The target is a VOC domain-containing protein from Pseudonocardiaceae.

Target sequence: MAQRLFAIMQVADLPRSREFFTAIGLRFDPDFTNDNFASMQVGDAQVILHIESSFEVVTRKRPVDTQDETEAVFGIFVDSRDDVEHIVDRAVSAGGREHSPPWDANFFYQRVFEDLDGHQWEICWVKNAPAS

Starting minibinder sequence: SAMEMLDSLIEWLKEVLDSLDPSEKKKRKKIKRLLKKSKKFRKKIEKSSDVAEVINSALLFIHVIMKRVRKILESN

Co-folded model of the target and the binder:
Amino acid sequence: MAQRLFAIMQVADLPRSREFFTAIGLRFDPDFTNDNFASMQVGDAQVILHIESSFEVVTRKRPVDTQDETEAVFGIFVDSRDDVEHIVDRAVSAGGREHSPPWDANFFYQRVFEDLDGHQWEICWVKNAPAS
Amino acid sequence: SAMEMLDSLIEWLKEVLDSLDPSEKKKRKKIKRLLKKSKKFRKKIEKSSDVAEVINSALLFIHVIMKRVRKILESN
Repeated sequence: MAQRLFAIMQVADLPRSREFFTAIGLRFDPDFTNDNFASMQVGDAQVILHIESSFEVVTRKRPVDTQDETEAVFGIFVDSRDDVEHIVDRAVSAGGREHSPPWDANFFYQRVFEDLDGHQWEICWVKNAPAS
Repeated sequence: SAMEMLDSLIEWLKEVLDSLDPSEKKKRKKIKRLLKKSKKFRKKIEKSSDVAEVINSALLFIHVIMKRVRKILESN
């Protein structure tokens, strides 16, 4: 099945969020980036960041308040324990917040951070998974 | 491989069960149930010929099981 996912999420400060996600190693598509939105590739999926006004035009709804609520959790399987460490360490250094203590079961390693807008990202590694 | 990943989960669950105090009867029962479910899933996936779907299914299964185990171990 050759389906491709894209997701849209609202961010309060698009330039700052672009810096944040660039710092953790994600790449933005310059052909799909402007003052209102920016698209970044996560594996074969696209995550498109929208400023509030653009998000409301597309959805005709206000975004959730991510202080005490969440709308979704994003998970990324990565190739190594070092990838988990580097991504989450960089996320925290760039202004994010580690959500909970690491979960280390030797063959499985996971860390979770909240981005600048409070969205949760689970960064997971499993031993003997094929490299991406 | 998907089988190696699932074997690692199964062996780790056995280690978790062995490390739980015998008085932790409810936690031990929950871990035993997850171990049984994991062995059954491994058998199901072993028969599949679609390698890419098997790998993705194994990753998702492991993620689900690991969340459940953490909740079990952290419960009072």

Every structure and binding effect described here is a computed prediction, and none has been measured.

## Trial 1: Ser8, Trp12 and Ile62

The binder's serine 8 goes to lysine, tryptophan 12 to tyrosine and isoleucine 62 to valine. The predicted effect on binding is detrimental, so the starting design remains the parent, the best design so far and the base for the next edits.

Lys8 in the first helix still rests on the target's Phe107, and Val62 in the third still meets Phe107, Phe108 and Val126. Tyr12 keeps the target's Ala105 and Phe107 but no longer reaches Trp103. Smaller side chains at 12 and 62 may cover this hydrophobic patch less fully.

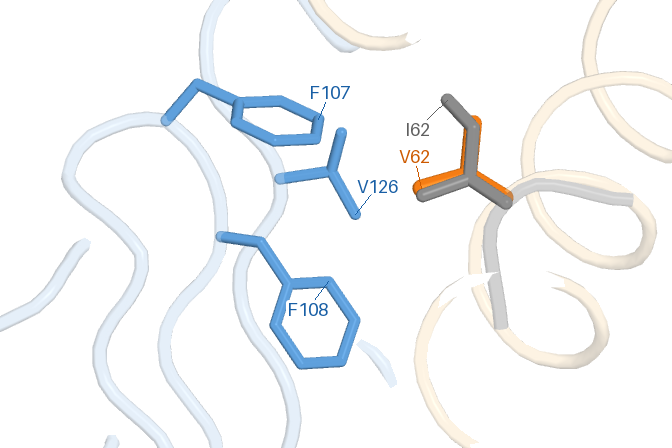
Isoleucine 62 to valine beside Phe107, Phe108 and Val126, with the old side chain gray, the new one orange and the target's residues blue. The close-ups each come from a single predicted structure, whose polar contacts are dashed; the text counts only contacts that most of the models share.

## Trial 2: Ser8 and Met66

Serine 8 becomes asparagine and methionine 66 becomes isoleucine. This mutant should bind far less avidly than the parent.

Asn8 adds a hydrogen bond to the target's Asn128. Ile66, in the third helix, still touches the target's Trp103, Phe107 and Phe108, but the backbone hydrogen bond between Met66 and Trp103 is gone. The binder's Ile62 also leaves Phe108 and Val126, and its Arg70 loses a hydrogen bond to the Pro101 backbone. A branched side chain may fit these rings less well than flexible methionine.

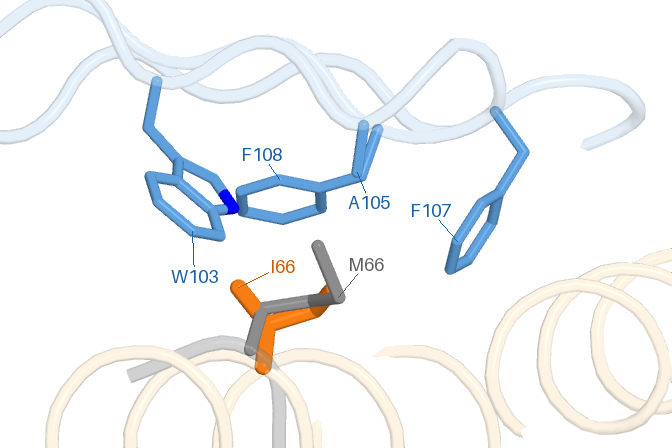
Methionine 66 to isoleucine, with the target's Trp103, Ala105, Phe107 and Phe108.

## Trial 3: Leu9 and Lys67

Leucine 9 changes to isoleucine and lysine 67 to phenylalanine. The variant's modelled affinity is lower than the parent's.

Ile9 keeps its place against the target's Phe107. Lys67 forms a salt bridge with the target's Glu122, whereas uncharged Phe67 finds no lasting partner. The binder's Ile62 also slips off Phe107, and Met66 and Arg70 lose their hydrogen bonds, suggesting that the third helix is less firmly seated.

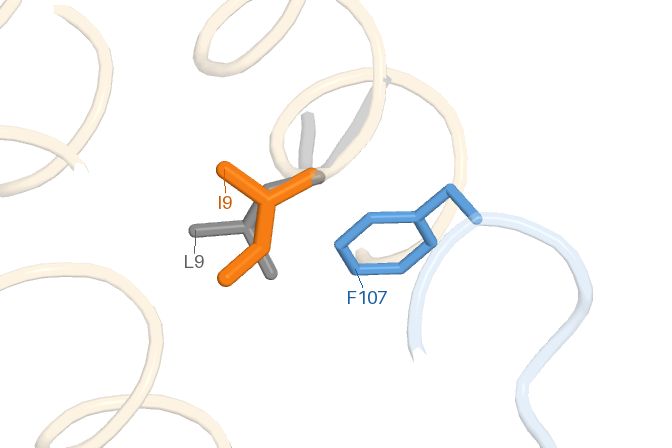
Leucine 9 to isoleucine, with the target's Phe107.

## Trial 4: Leu59, Met66 and Leu73

The edits are leucine 59 to isoleucine, methionine 66 to leucine and leucine 73 to phenylalanine. For this variant, predicted affinity declines steeply.

The binder cannot be placed reliably, so its new contacts are unknown. In the parent, Leu59 lies against the target's Phe77 and Val126, Met66 sits among aromatic rings, and Leu73 only grazes Trp103. All the replacements are hydrophobic, which suggests that shape matters as well.

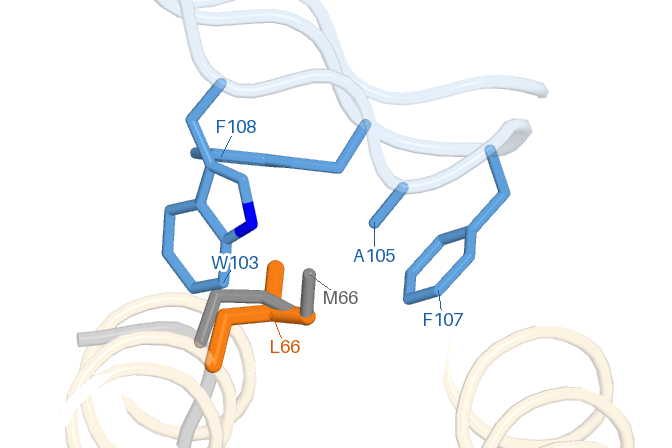
Methionine 66 to leucine, with the target's Trp103, Ala105, Phe107 and Phe108.

## Trial 5: Glu4 and Ser8

Glutamate 4 goes to tyrosine and serine 8 to threonine. What this pair is expected to do to binding is reduce it.

Tyr4 still leans on the target's Asn128, and Thr8 on Phe107. What disappears is the backbone-to-backbone hydrogen bond between the binder's Ser1 and Asn128. The added bulk may nudge the binder's N-terminus away from this loop.

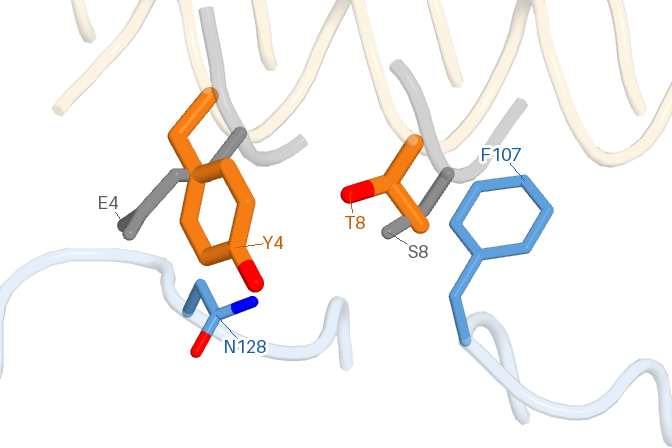
Serine 8 to threonine and glutamate 4 to tyrosine, with the target's Phe107 and Asn128.

## Trial 6: His63 and Met66

Histidine 63 becomes asparagine and methionine 66 becomes phenylalanine. Compared with the parent, this binder shows a large loss of predicted affinity.

No dependable bound structure emerges. The parent's His63 hydrogen-bonds to Gln110 and Glu122 on the target's strands, and the shorter asparagine may not reach them. A rigid ring at 66 could also crowd the target's own rings.

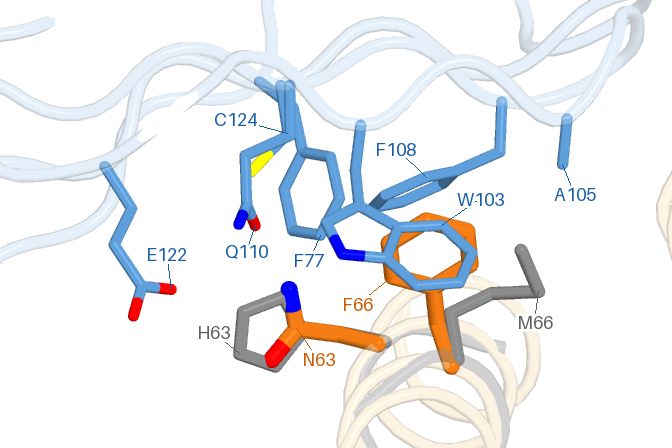
Methionine 66 to phenylalanine and histidine 63 to asparagine, with target residues including Trp103, Phe108, Gln110 and Glu122.

## Trial 7: Trp12, Lys67 and Leu73

Tryptophan 12 changes to glutamine, lysine 67 to glutamate and leucine 73 to phenylalanine. The computed effect on binding is strongly detrimental.

The binder's position is uncertain, but chemistry offers likely reasons. Gln12 removes a broad ring from the target's Trp103, Ala105 and Phe107, and Glu67 would set a negative charge near the target's Glu122, turning attraction into repulsion.

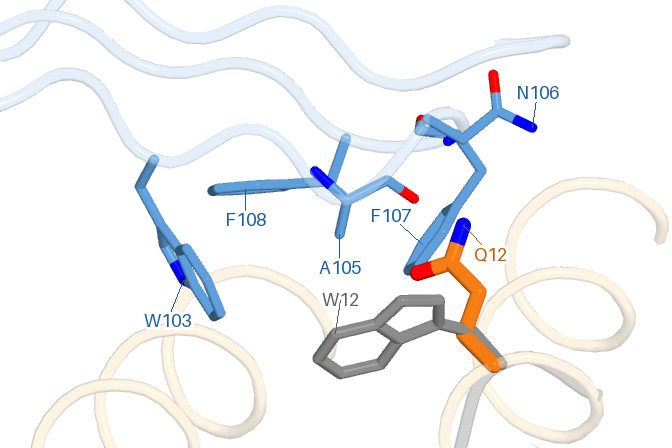
Tryptophan 12 to glutamine, overlaid on the parent's pose, with the target's Trp103, Ala105, Asn106, Phe107 and Phe108.

## Trial 8: Trp12, Ile62 and Lys67

Tryptophan 12 and isoleucine 62 both become leucine, and lysine 67 becomes phenylalanine. The mutant should bind much less avidly than the parent.

There is no trustworthy pose to inspect. Phe67 cannot form the salt bridge with the target's Glu122, but the trial 3 variant shares that edit and fares less badly. The further loss may come from reshaping the side chains that meet the target's Phe107.

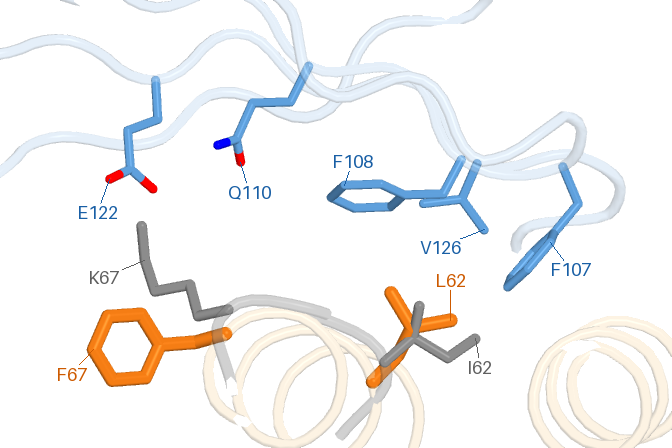
Isoleucine 62 to leucine and lysine 67 to phenylalanine, with the target's Phe107, Phe108, Gln110, Glu122 and Val126.

## Trial 9: Ser8 and Ile55

Serine 8 and isoleucine 55 both go to asparagine. The variant's modelled affinity is higher than the parent's, and it becomes the new parent.

Asn8 stays on the target's Phe107 while its amide, reaching farther than serine's hydroxyl, hydrogen-bonds to Asn128. Asn55 keeps the contact with the target's Pro130, though the binder's Ile62 leaves Phe107. The new bond plausibly helps, but neither edit is tested alone. Asn8 also appears in trial 2, which points to Ile66 as the likely problem there.

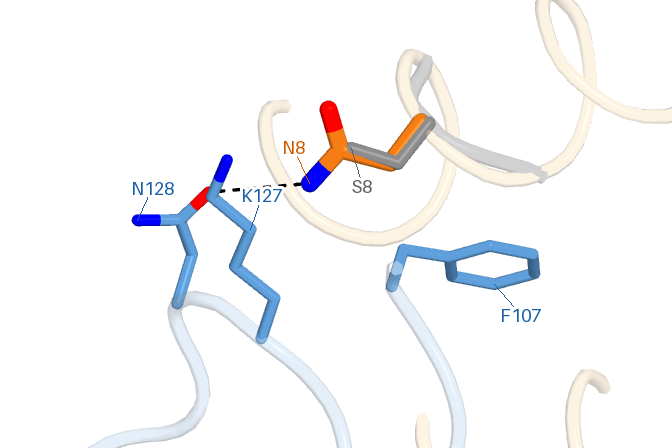
Serine 8 to asparagine, with the target's Phe107, Lys127 and Asn128.

## Trial 10: Trp12 and Met66

Tryptophan 12 changes to tyrosine and methionine 66 to proline. For this variant, computed affinity falls sharply.

The complex is too uncertain to show contacts. Proline lacks the amide hydrogen that a helix needs and tends to kink it, here just where the binder meets the target's Trp103. Tyr12 already falls short of that ring in trial 1.

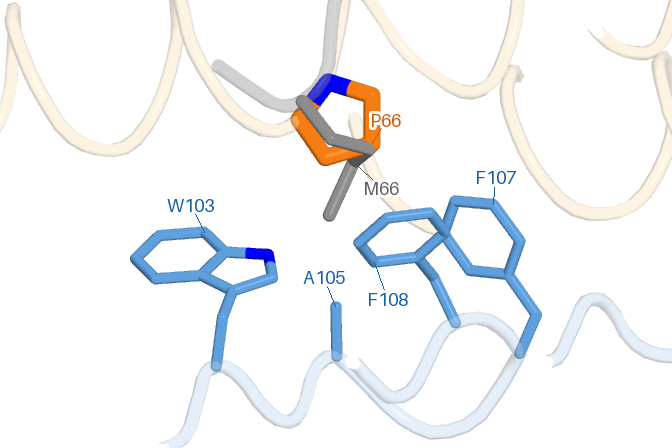
Methionine 66 to proline, with the target's Trp103, Ala105, Phe107 and Phe108.

## Trial 11: Asn8 and Met66

Asparagine 8 and methionine 66 both become tryptophan. The expected result is a great reduction in binding relative to the parent.

The binder settles into no convincing position. Both original residues touch the target's Phe107, and there may be no room for such large rings around it. Trp8 also gives up the amide that bonds to the target's Asn128.

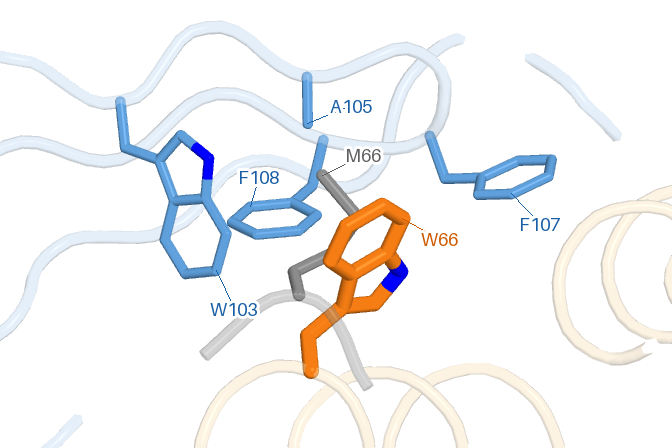
Methionine 66 to tryptophan, with the target's Trp103, Ala105, Phe107 and Phe108.

## Trial 12: Ser1, Glu4 and Met5

Serine 1 goes to histidine, glutamate 4 to threonine and methionine 5 to proline. Next to the parent, this binder shows a loss of predicted affinity.

Met5 lies against the target's Val126, Asn128 and Ala129, which Pro5 only brushes. Thr4 still touches Asn128, but His1 and Asn8 make no hydrogen bond to it. Although the binder's Leu59 picks up Ala129, the first helix appears to loosen its hold.

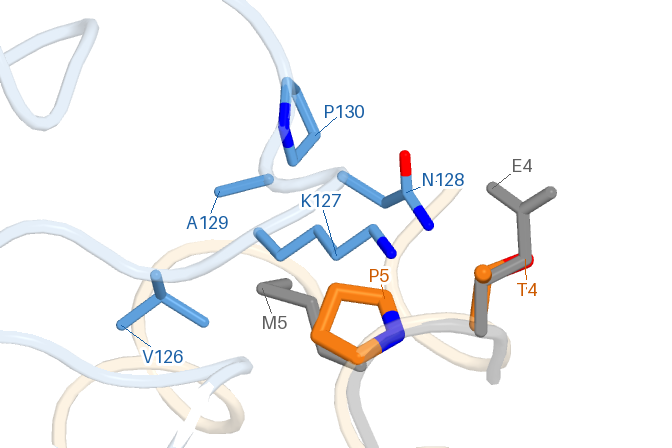
Methionine 5 to proline and glutamate 4 to threonine, with the target's Val126 through Pro130.

## Trial 13: Val69 and Arg70

Valine 69 becomes glycine and arginine 70 becomes methionine. The predicted effect on binding is severely detrimental.

Gly69 all but loses valine's contact with the target's Trp103, and glycine tends to weaken helices. Met70 still touches that ring but cannot donate arginine's hydrogen bond to the Pro101 backbone. The binder's Leu73 gains contact with Trp103, yet Met66 loses its bond to that residue and His63 its bond to Gln110.

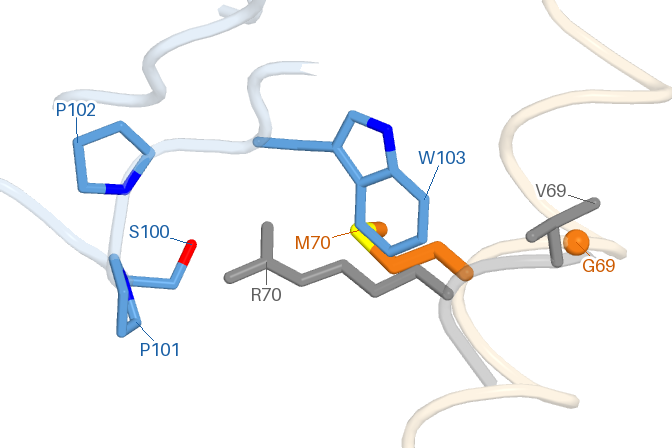
Arginine 70 to methionine and valine 69 to glycine, with the target's Ser100, Pro101, Pro102 and Trp103.

## Trial 14: Leu9 and Trp12

Leucine 9 changes to tyrosine and tryptophan 12 to phenylalanine. This mutant should bind far less avidly than the parent.

The contacts do not explain the drop. Tyr9 stays on the target's Phe107, Phe12 keeps Trp103, Ala105 and Phe107, and the binder's Arg70 even gains a hydrogen bond to the Pro102 backbone.

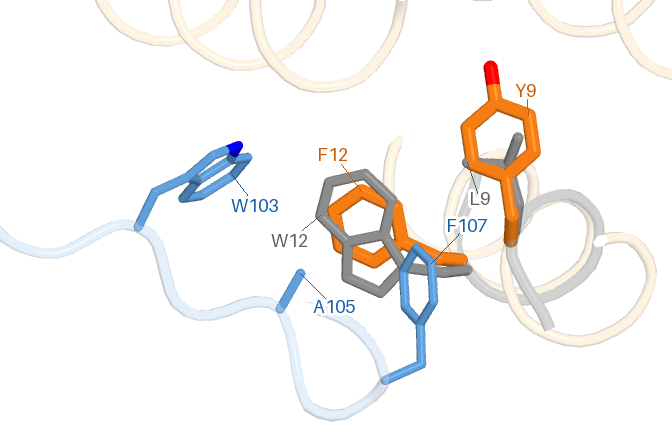
Tryptophan 12 to phenylalanine and leucine 9 to tyrosine, with the target's Trp103, Ala105 and Phe107.

## Trial 15: Asn8, Leu9 and Trp12

The edits are asparagine 8 to phenylalanine, leucine 9 to tyrosine and tryptophan 12 to valine. The variant's modelled affinity is much lower than the parent's.

No reliable binding mode appears. All three positions face the target's Phe107 in the parent, so adding bulk at 8 and 9 while removing it at 12 probably spoils the fit. Phe8 also cannot supply the side-chain hydrogen bond to Asn128.

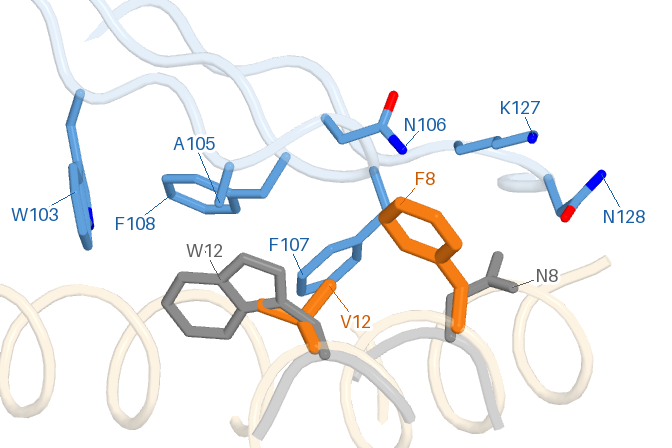
Asparagine 8 to phenylalanine and tryptophan 12 to valine, overlaid on the parent's pose, with target residues including Trp103, Phe107 and Asn128.

## Trial 16: Asn8 and Met66

Asparagine 8 returns to serine and methionine 66 goes to leucine. For this variant, predicted affinity declines heavily.

Ser8 gives up the hydrogen bond to the target's Asn128. Leu66 touches the same rings as methionine but, like Ile66, lacks the backbone bond to Trp103. The binder's Trp12 leaves Trp103, Ile62 trades Phe108 for Phe107, and His63 loses its bond to Gln110, suggesting a shift across the interface.

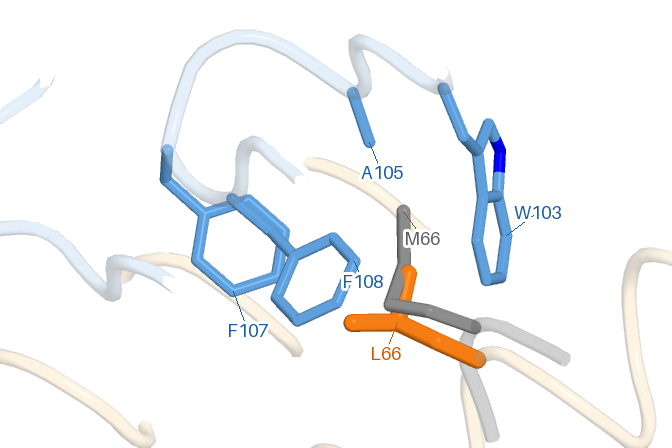
Methionine 66 to leucine, with the target's Trp103, Ala105, Phe107 and Phe108.

## Trial 17: Arg33, Leu60 and His63

Arginine 33 becomes lysine, leucine 60 becomes isoleucine and histidine 63 becomes tyrosine. What this variant is expected to do to binding is improve it, and it takes over as the parent.

Ile60 rests against the target's Phe77, which leucine only skims. Tyr63 gives up histidine's hydrogen bond to Gln110 but keeps one to Glu122, and its larger ring packs against Glu122 and Cys124. Position 33, in the second helix, has no stable target contact either way. Fuller coverage of the target's strands is the likely benefit, though the edits cannot be separated.

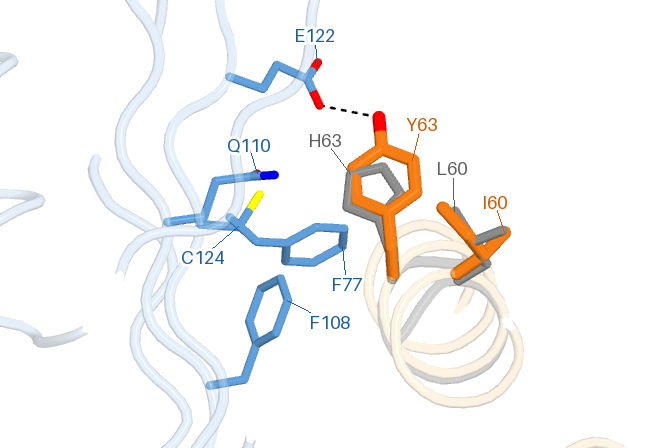
Histidine 63 to tyrosine and leucine 60 to isoleucine, with the target's Phe77, Phe108, Gln110, Glu122 and Cys124.

## Trial 18: Glu4 and Met66

Glutamate 4 changes to asparagine and methionine 66 to valine. In comparison to the parent, this binder shows a large loss of computed affinity.

Asn4 still touches the target's Asn128, but Asn8 loses its hydrogen bond there. Val66 meets the usual rings without the backbone bond to Trp103, and the binder's Ile62 swaps Phe108 for Phe107. New contacts from Met5 to the target's Pro130 and from Tyr63 to Phe108 apparently do not compensate.

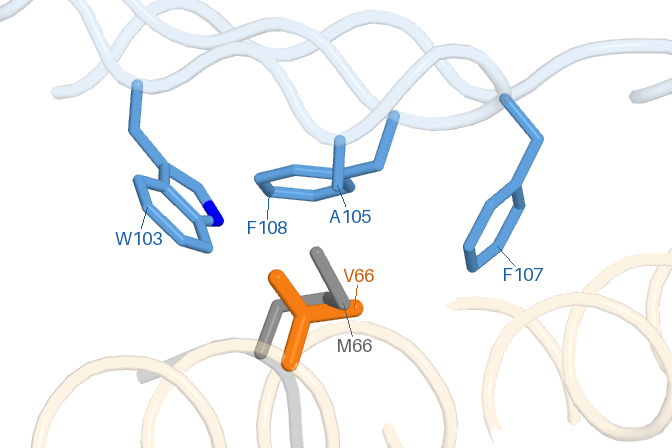
Methionine 66 to valine, with the target's Trp103, Ala105, Phe107 and Phe108.

## Trial 19: Ser1 and Ile45

Serine 1 goes to glycine and isoleucine 45 to methionine. The predicted effect on binding is about neutral, and the parent stays as it is.

The hydrogen bond from position 1 to the target's Asn128 uses only backbone atoms, so glycine makes it too. Position 45, in the second helix, has no lasting target contact before or after.

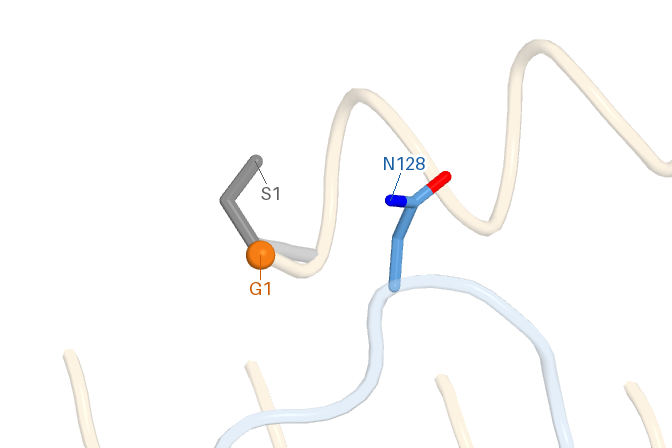
Serine 1 to glycine, with the target's Asn128.

## The final design

The best design comes from trial 17 and is predicted to bind better than the start, with a confidently modelled interface. It carries serine 8 to asparagine, arginine 33 to lysine, isoleucine 55 to asparagine, leucine 60 to isoleucine and histidine 63 to tyrosine.

Final sequence: SAMEMLDNLIEWLKEVLDSLDPSEKKKRKKIKKLLKKSKKFRKKIEKSSDVAEVNNSALIFIYVIMKRVRKILESN

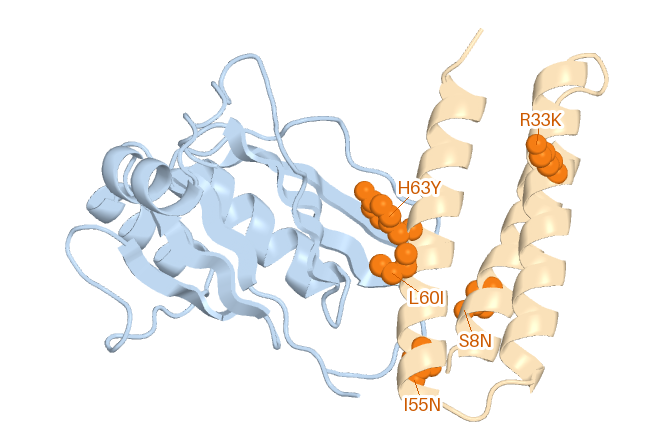
The final complex, with the target pale blue, the binder pale orange and the side chains that differ from the start as orange spheres.

## What this target wants

The predictions favor a close hydrophobic fit around the target's Trp103, Phe107 and Phe108, supplied by the binder's Leu9, Trp12, Ile62, Met66 and Val69. Slender, flexible methionine at 66 and a broad tryptophan at 12 look especially worth keeping. Every variant that replaces either fares worse, although always alongside other edits.

Over the target's strands, the favored binder has aliphatic side chains at 59 and 60 against Phe77, tyrosine at 63 to pack and hydrogen-bond, and positively charged Lys67, which in the final design engages both Glu122 and Gln110. At the loops, it uses Arg70 to bond to the Pro101 backbone, Met5 for packing, and Asn8 and the backbone of residue 1 to hold Asn128.

The predictions argue against branched or ring-bearing residues at 66, smaller ones at 12, large rings at 8 and 9, removing the positive charge at 67 or 70, and putting proline or glycine within the contacting helices.